Q: The target is a PAS domain S-box protein from Spirochaetota, possibly a single domain of it: MDIQIYKNIFDKSPLGYALHKIIIDEKGIPIDYQFLDVNIAFERMTGLKISEIIGKTLKQVLPNIVNDSFDWIKAYGQIALNGTEMEFEQYSETLKKYYKIYVYSPEKYYFITTFIDITSLKQDKNNFKN

The starting minibinder is: MKKYKIVKKKDDGEYFMLPIENEDGKPVALVDYDGKKFLVMLYDEDGKKVKEMYQTKDAKEAKKILEDFLKSIE

The two are predicted to dock like this:
């Protein structure tokens, strides 16, 4: 399988990718997560640069995201602890975008997200009735 | 309603995590509270995929979501 083909198909990648490790407190409660890897599509959709985020935590990179109405740490933390997976759509007030997200845990304490920016689809829906 | 047992992993007064399993020990739901917001995760019949997830500050809403789900899978 030629990995370079993935990098050359489109200027606009439909899928952002991120690999994370959760950070838990002494009682096992998820309190943050660390960026271990992201792809180029992640940078385009979020505006975050790989060189500035790898090895850092969500609260270090996006301190305002804890104020989003959706608690990202809580949701992804439980996925990583329980070895489950989920597909959902969610708005981020901090990033000002709607995302379609698939998340799963390949190993306890780790989770992978893939996601696509669906803000344009949500704006088109708002331009119709209802 | 006796088909489900609540497995309490953690409670320190401000926080709790409440895994819910059927009588065979298969996960069916999870409720988590961090002193600020409830997370309710409702699992598929295999207990591996989160079918639905809700986050709310309203304890009555979280309870209703869970109870309605548990009735739906009886």

A: Every structure here is a computed model, and every binding outcome is predicted from those models rather than measured.

Q: The first step makes binder substitutions K10S, D12E, M41K and Q55D. Originally, Lys10 and Asp12 meet target Lys27, Met41 rests against target Ala75, Gln78 and Ile79, and Gln55 contacts target Phe70 and Asp71. Is this variant likely to gain or lose affinity?

A: It is predicted to lose a great deal. No reliable bound arrangement emerges, and this step alone cannot assign blame.

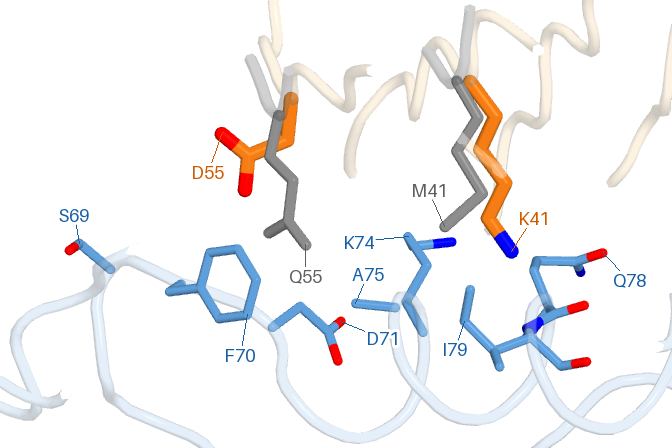
M41K and Q55D overlaid on the earlier pose, with old side chains gray, new ones orange, and target residues, including Phe70 and Ile79, blue. The close-ups each come from a single predicted structure, whose polar contacts are dashed; only those that persist from model to model count as bonds in the text.

Q: Does M41K alone, replacing the strand 4 methionine against target Ala75, Gln78 and Ile79, make the association less stable?

A: Yes, far less stable in the prediction, again without a dependable pose. This patch of target helix probably needs a nonpolar partner, and burying lysine's charge would be costly.

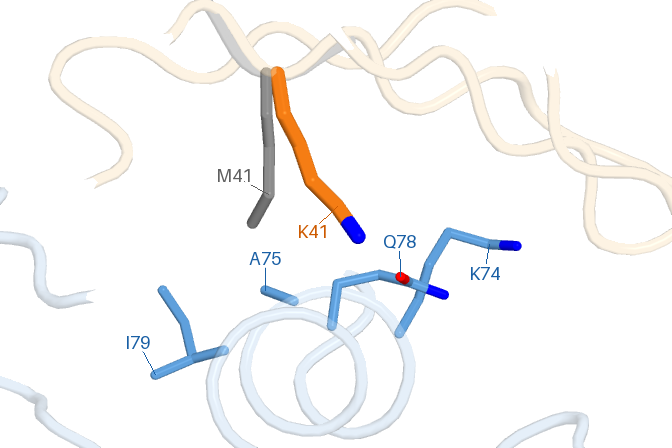
M41K overlaid on the earlier pose beside target Ala75, Gln78 and Ile79.

Q: Binder loop residues Lys37 and Lys48 hydrogen-bond to the backbones of target Ser69 and Glu85 respectively, while Leu39 lies against target Lys74 and Gln78. With K37Y, L39N and K48I, does it bind less or more avidly?

A: Much less avidly, by prediction, and its placement is uncertain. Polar asparagine may be a poor substitute for leucine's packing, though that change is not isolated.

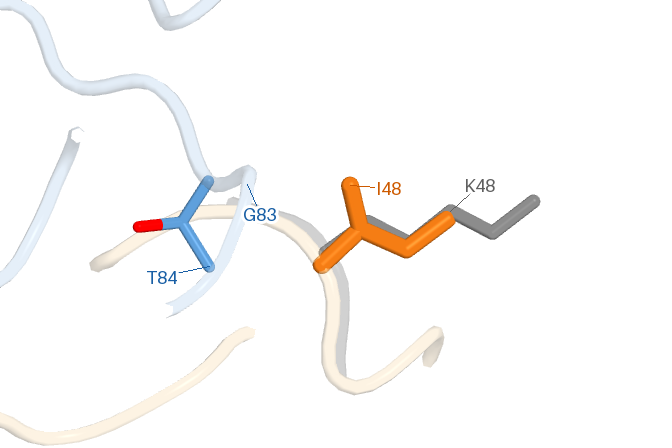
K48I overlaid on the earlier pose near target Gly83 and Thr84.

Q: Binder Met17, on strand 2, only grazes target Gln78. Verdict on M17S?

A: Predicted neutral, so the starting design remains the incumbent. Serine makes no lasting target contact, suggesting that methionine's light touch contributes little.

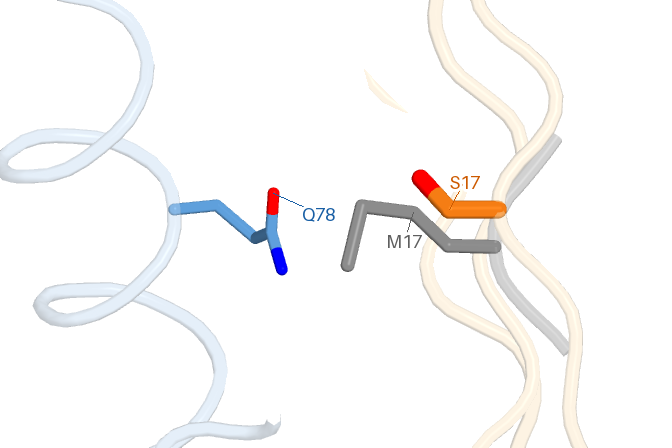
M17S beside target Gln78.

Q: Are M17F, K37L, L39N and Q55M together likely to harm binding? Binder Met17 skims target Gln78, Lys37 bonds to target Ser69, Leu39 meets target Lys74 and Gln78, and Gln55 meets target Phe70 and Asp71.

A: Yes, they are predicted to be harmful, and the new contacts are unresolved. Losing leucine's packing or the polar groups that reach the target backbone could contribute.

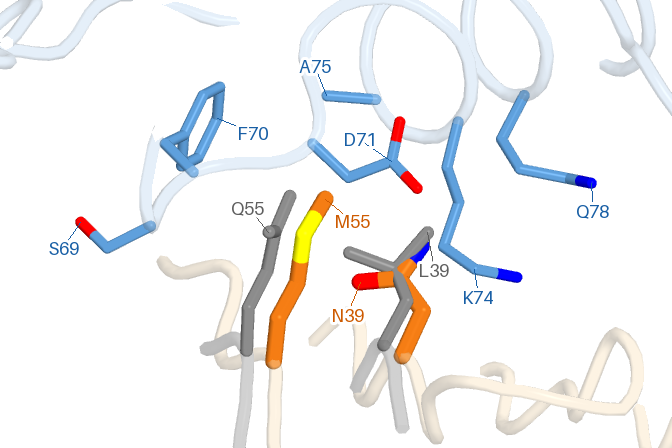
Q55M and L39N near target Phe70, Asp71, Lys74 and Gln78.

Q: Does M17I, replacing that same methionine at the fringe of target Gln78, make the binder stick better?

A: Yes, predicted binding improves, and this becomes the incumbent. Ile17 still only brushes target Gln78, but binder Asp32 gains packing against target Lys74 and a hydrogen bond to target Gln78. Beta-branched isoleucine suits strands and may help position the sheet.

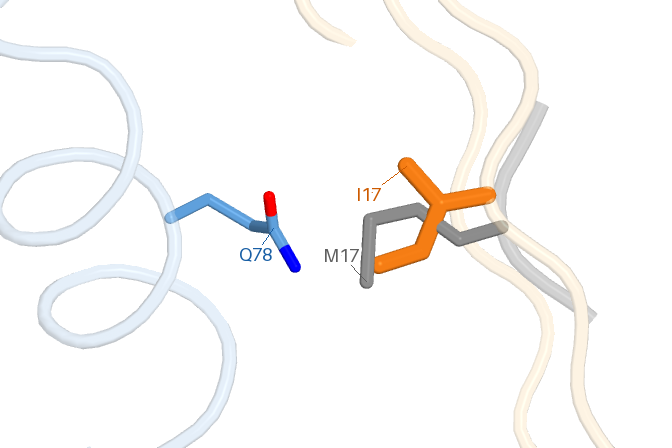
M17I beside target Gln78.

Q: Binder Ile6, on strand 1, has no consistent target contact. Is I6T likely to gain or lose affinity?

A: Likely neither: predicted affinity holds, and the incumbent stays. Thr6 is also off the interface. Binder Ile17 gains packing with target Ile29 while Asp12 loses its salt bridge to target Lys27, perhaps an even trade.

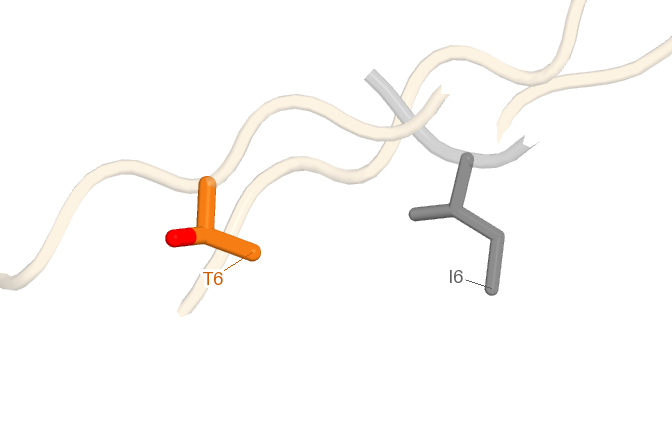
I6T with the old binder overlaid on the new pose and no target residue close enough to draw.

Q: Binder Asp32 bonds to target Lys74 and Gln78, Lys48 pairs backbones with target Glu85, and Met53 nestles among target Phe70, Ala75, Met86 and Phe88. Do D32A, K48T and M53V make the association less stable?

A: Yes, its computed stability falls sharply, with no trustworthy pose. Alanine cannot form aspartate's salt bridge, and valine may be too short for the hydrophobic patch. Either could matter.

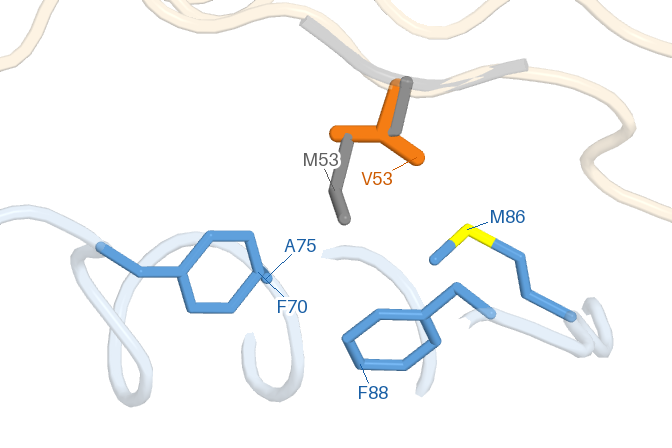
M53V overlaid on the earlier pose among target Phe70, Ala75, Met86 and Phe88.

Q: Next come L30P, D34E, Y43F and K49Y. The old binder residues contact target Gln78, Lys74, Thr84 and Glu85 respectively, with Asp34 also near the like charge of target Asp71. Does this bind less or more avidly than the incumbent?

A: Far less avidly in the model, which finds no clear placement. Proline lacks a backbone amide hydrogen and could disrupt strand 3, although the other substitutions may share responsibility.

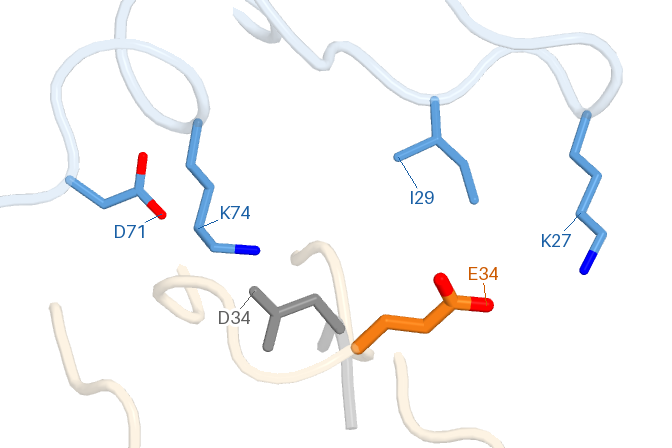
D34E overlaid on the earlier pose near target Asp71 and Lys74.

Q: Verdict on K10Y, Y15K, Y54K and A59E? In the incumbent, Lys10 skims target Lys27 and Gly28, Tyr15 leans on target Ile29, and binder Tyr54 and Ala59 have no regular target partners.

A: Predicted beneficial, and all four carry forward. Binder Tyr10, on strand 1, packs against target Lys27 and Ile29, while Lys15, Lys54 and Glu59 make no lasting target contact. Binder Met41 picks up target Met86, but Asp12 loses its bridge to target Lys27 and Met53 leaves target Ala75. Better coverage of the target loop may explain the gain, but no substitution is isolated.

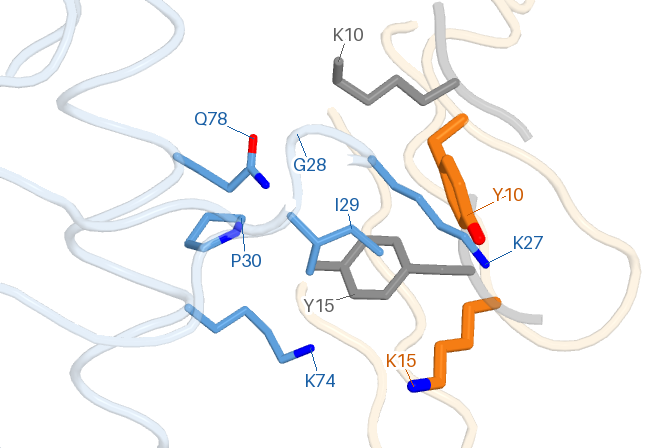
K10Y and Y15K near target Lys27, Gly28 and Ile29.

Q: Are Y10V, M41L, V50F and Q55F likely to be harmful? Binder Tyr10 covers target Lys27 and Ile29, Met41 meets the target's helix and Met86, Val50 meets target Glu85 and Met86, and Gln55 meets target Phe70 and Asp71.

A: Yes, severely so in the prediction, with no settled pose. All the replacements are hydrophobic, which suggests that shape or glutamine's hydrogen bond matters too.

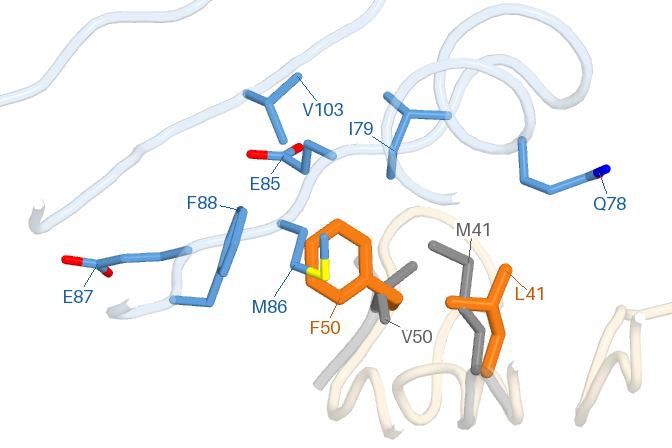
M41L and V50F overlaid on the earlier pose near target Ile79, Glu85, Met86 and Phe88.

Q: Binder Tyr10 rests on target Lys27 and Ile29, Ile17 brushes target Ile29 and Gln78, and Lys37 and Gln55 bond to the target backbone at Ser69 and Asp71. Do Y10F, I17F, K37L and Q55R make it stick better?

A: No, predicted binding is much worse. The pose is too uncertain to explain why, though losing those hydrogen bonds is one possibility.

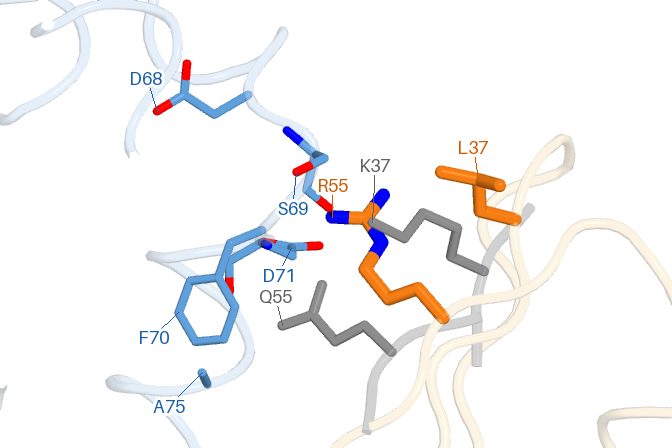
Q55R and K37L near target Ser69, Phe70 and Asp71.

Q: Would D32E, Y43F and K48R gain or lose affinity? Binder Asp32 bonds to target Lys74 and Gln78, Tyr43 grazes target Asn82 and Thr84, and Lys48 pairs backbones with target Glu85.

A: A large loss is expected. Yet binder Glu32 and Arg48 keep those bonds, and Phe43 packs against target Thr84. Binder Met41 and Met53 lose target Met86 and Phe88 respectively, while Ile17 and Met53 gain packing with target Ile29 and Ala75. These shifts do not readily explain so large a drop.

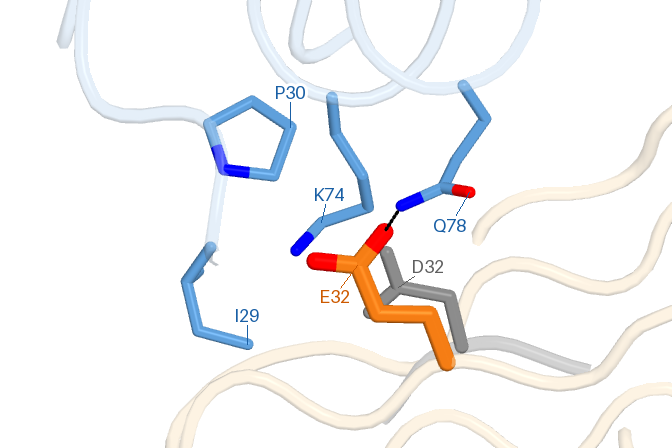
D32E beside target Lys74 and Gln78.

Q: Binder Gln55, on strand 5, lies against target Phe70 and Asp71 and hydrogen-bonds to the latter's backbone. Does Q55W make the association less stable?

A: Yes, modelled stability declines. Trp55 extends its packing to target Lys74 and Ala75 but loses the hydrogen bond. Binder Lys37 trades target Ser69 for a salt bridge with target Asp71, and Met41 loses target Ile79 and Met86. The bulky ring probably disturbs the surrounding fit.

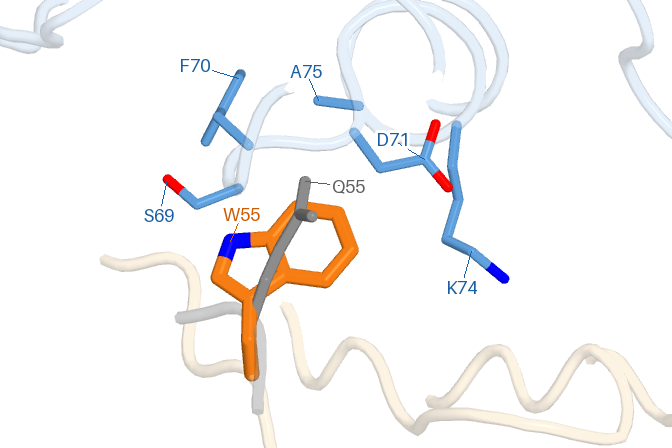
Q55W among target Phe70, Asp71, Lys74 and Ala75.

Q: Binder Lys8, on strand 1, has no stable target contact. Does K8P bind less or more avidly?

A: About equally avidly, by prediction, and it is not kept. Pro8 also stays off the target. Proline often disrupts strands, but this position seems to tolerate it.

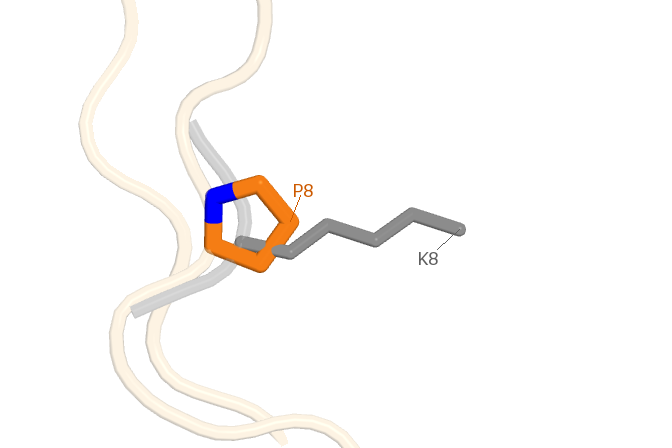
K8P, with no target residue close enough to draw.

Q: Verdict on K37W, Y43L and V50N? Binder Lys37 bonds to target Ser69, Tyr43 skims target Asn82 and Thr84, and Val50 pairs backbones with target Glu85 while touching target Met86.

A: Predicted strongly detrimental, with no reliable docking. Asparagine may suit the nonpolar target Met86 poorly, and tryptophan may not reproduce lysine's hydrogen bond.

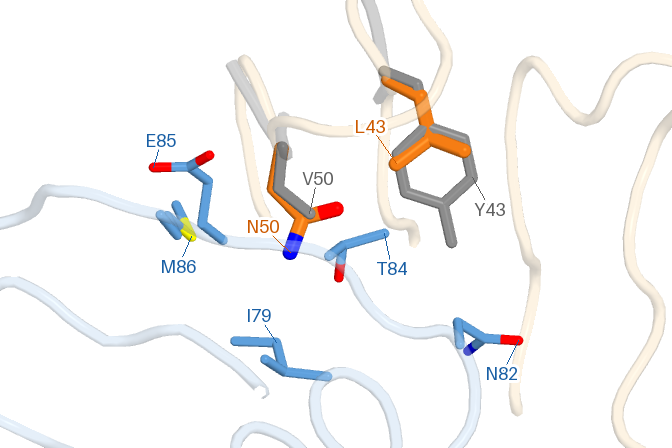
V50N and Y43L near target Thr84, Glu85 and Met86.

Q: Binder Pro19 on strand 2, and Ile65 and Phe69 in its helix, make no persistent target contacts. Are P19N, I65F and F69Y likely to be harmful?

A: No, they are predicted to be beneficial, and all join the incumbent. None of the new residues engages the target, and binder Met41 loses target Met86, so contacts do not explain the gain. A more regular strand or better internal packing might.

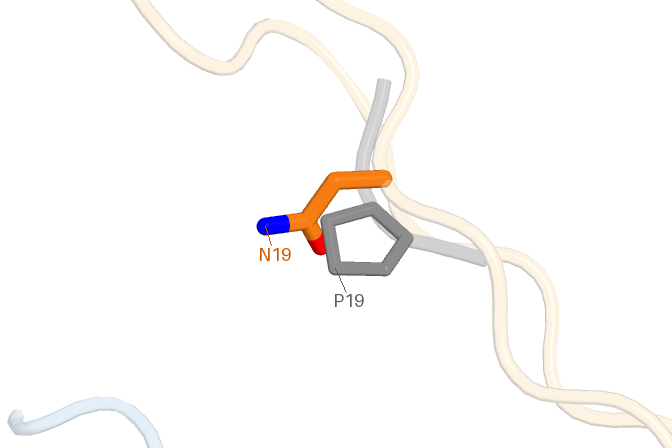
P19N, with no target residue near enough to show.

Q: Do Y10M, F16Y and E52K make the binder stick better? Its Tyr10 covers target Lys27 and Ile29, Phe16 has no regular target partner, and Glu52 just reaches target Met86.

A: Yes, computed binding improves, and all three are kept. Binder Met10 preserves the packing, Tyr16 stays off the interface, and Lys52 still grazes target Met86. Binder Asp12 regains its salt bridge to target Lys27. Flexible methionine may leave room for that pairing, but the credit cannot be divided.

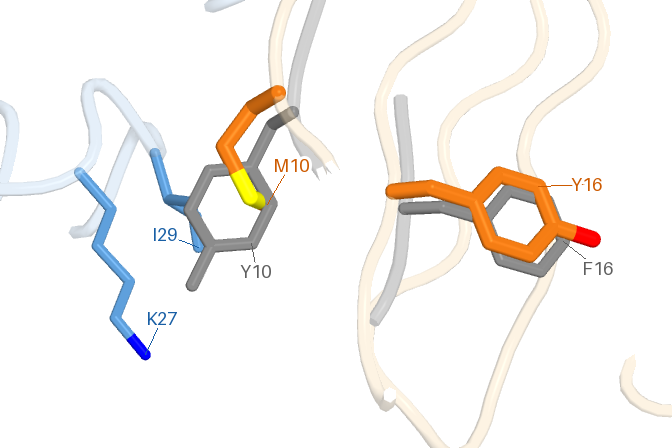
Y10M and F16Y with target Lys27 and Ile29.

Q: Binder Leu30 contacts target Gln78, Lys37 bonds to target Ser69, Met41 meets target Ala75, Gln78 and Ile79, and Tyr43 rests on target Thr84. Is a variant with L30I, K37F, M41L and Y43R likely to gain or lose affinity?

A: It is predicted to lose heavily. Binder Ile30 and Asn19 gain contact with target Asn82, but Phe37, Leu41 and Arg43 only skim the target. Binder Lys48 also swaps its backbone pairing with target Glu85 for a bond to target Thr84. Looser central packing and lost backbone bonds probably outweigh the additions.

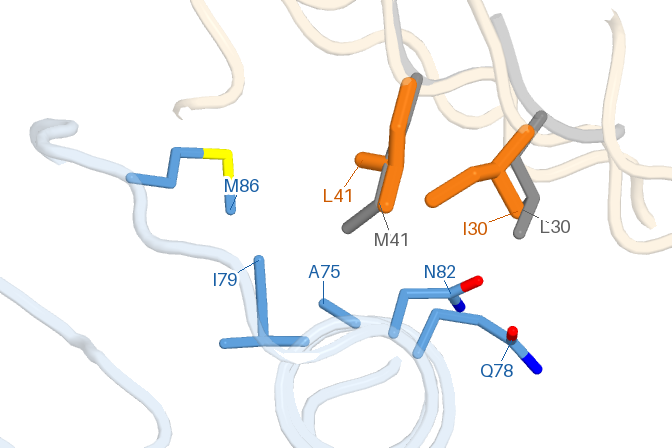
M41L and L30I near target Gln78, Ile79, Asn82 and Met86.

Q: Which design comes out best overall?

A: The one carrying K10M, Y15K, F16Y, M17I, P19N, E52K, Y54K, A59E, I65F and F69Y relative to the start. It is predicted to bind far better than the starting design, with a confidently modelled interface. Its sequence is: MKKYKIVKKMDDGEKYILNIENEDGKPVALVDYDGKKFLVMLYDEDGKKVKKMKQTKDEKEAKKFLEDYLKSIE

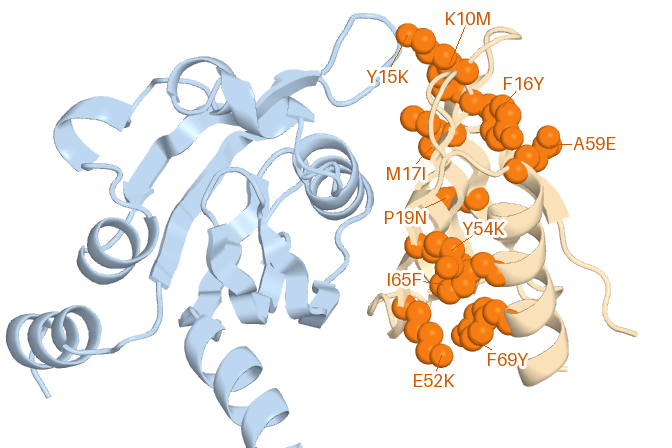
The whole final complex, with the target pale blue, the binder pale orange, and side chains that differ from the start as orange spheres.

Q: What does this target want from a binder?

A: The predictions favor a nonpolar sheet face, with binder Leu30, Leu39 and Met41 against the target helix from Lys74 to Ile79, and binder Met53 against target Phe70, Met86 and Phe88.

Around that center, they favor keeping the polar contacts. Binder Asp32 and Asp34 pair with target Lys74, while Lys37 and Gln55 reach the target backbone at Ser69 and Asp71. Binder Lys48 and Val50 pair backbones with target Glu85, beside binder Tyr43 on target Thr84. Binder Met10 covers target Lys27 and Ile29, with binder Asp12 adding a salt bridge.

They disfavor lysine at binder position 41 and tryptophan at 55, each shown by a single substitution. Combined steps also caution, less directly, against proline at 30, leucine at 41, polar residues at 39 or 50, hydrophobic ones at 37, and a shorter side chain at 53. The predicted gains come from keeping the central residues and adjusting the rim and supporting fold, as with isoleucine at 17.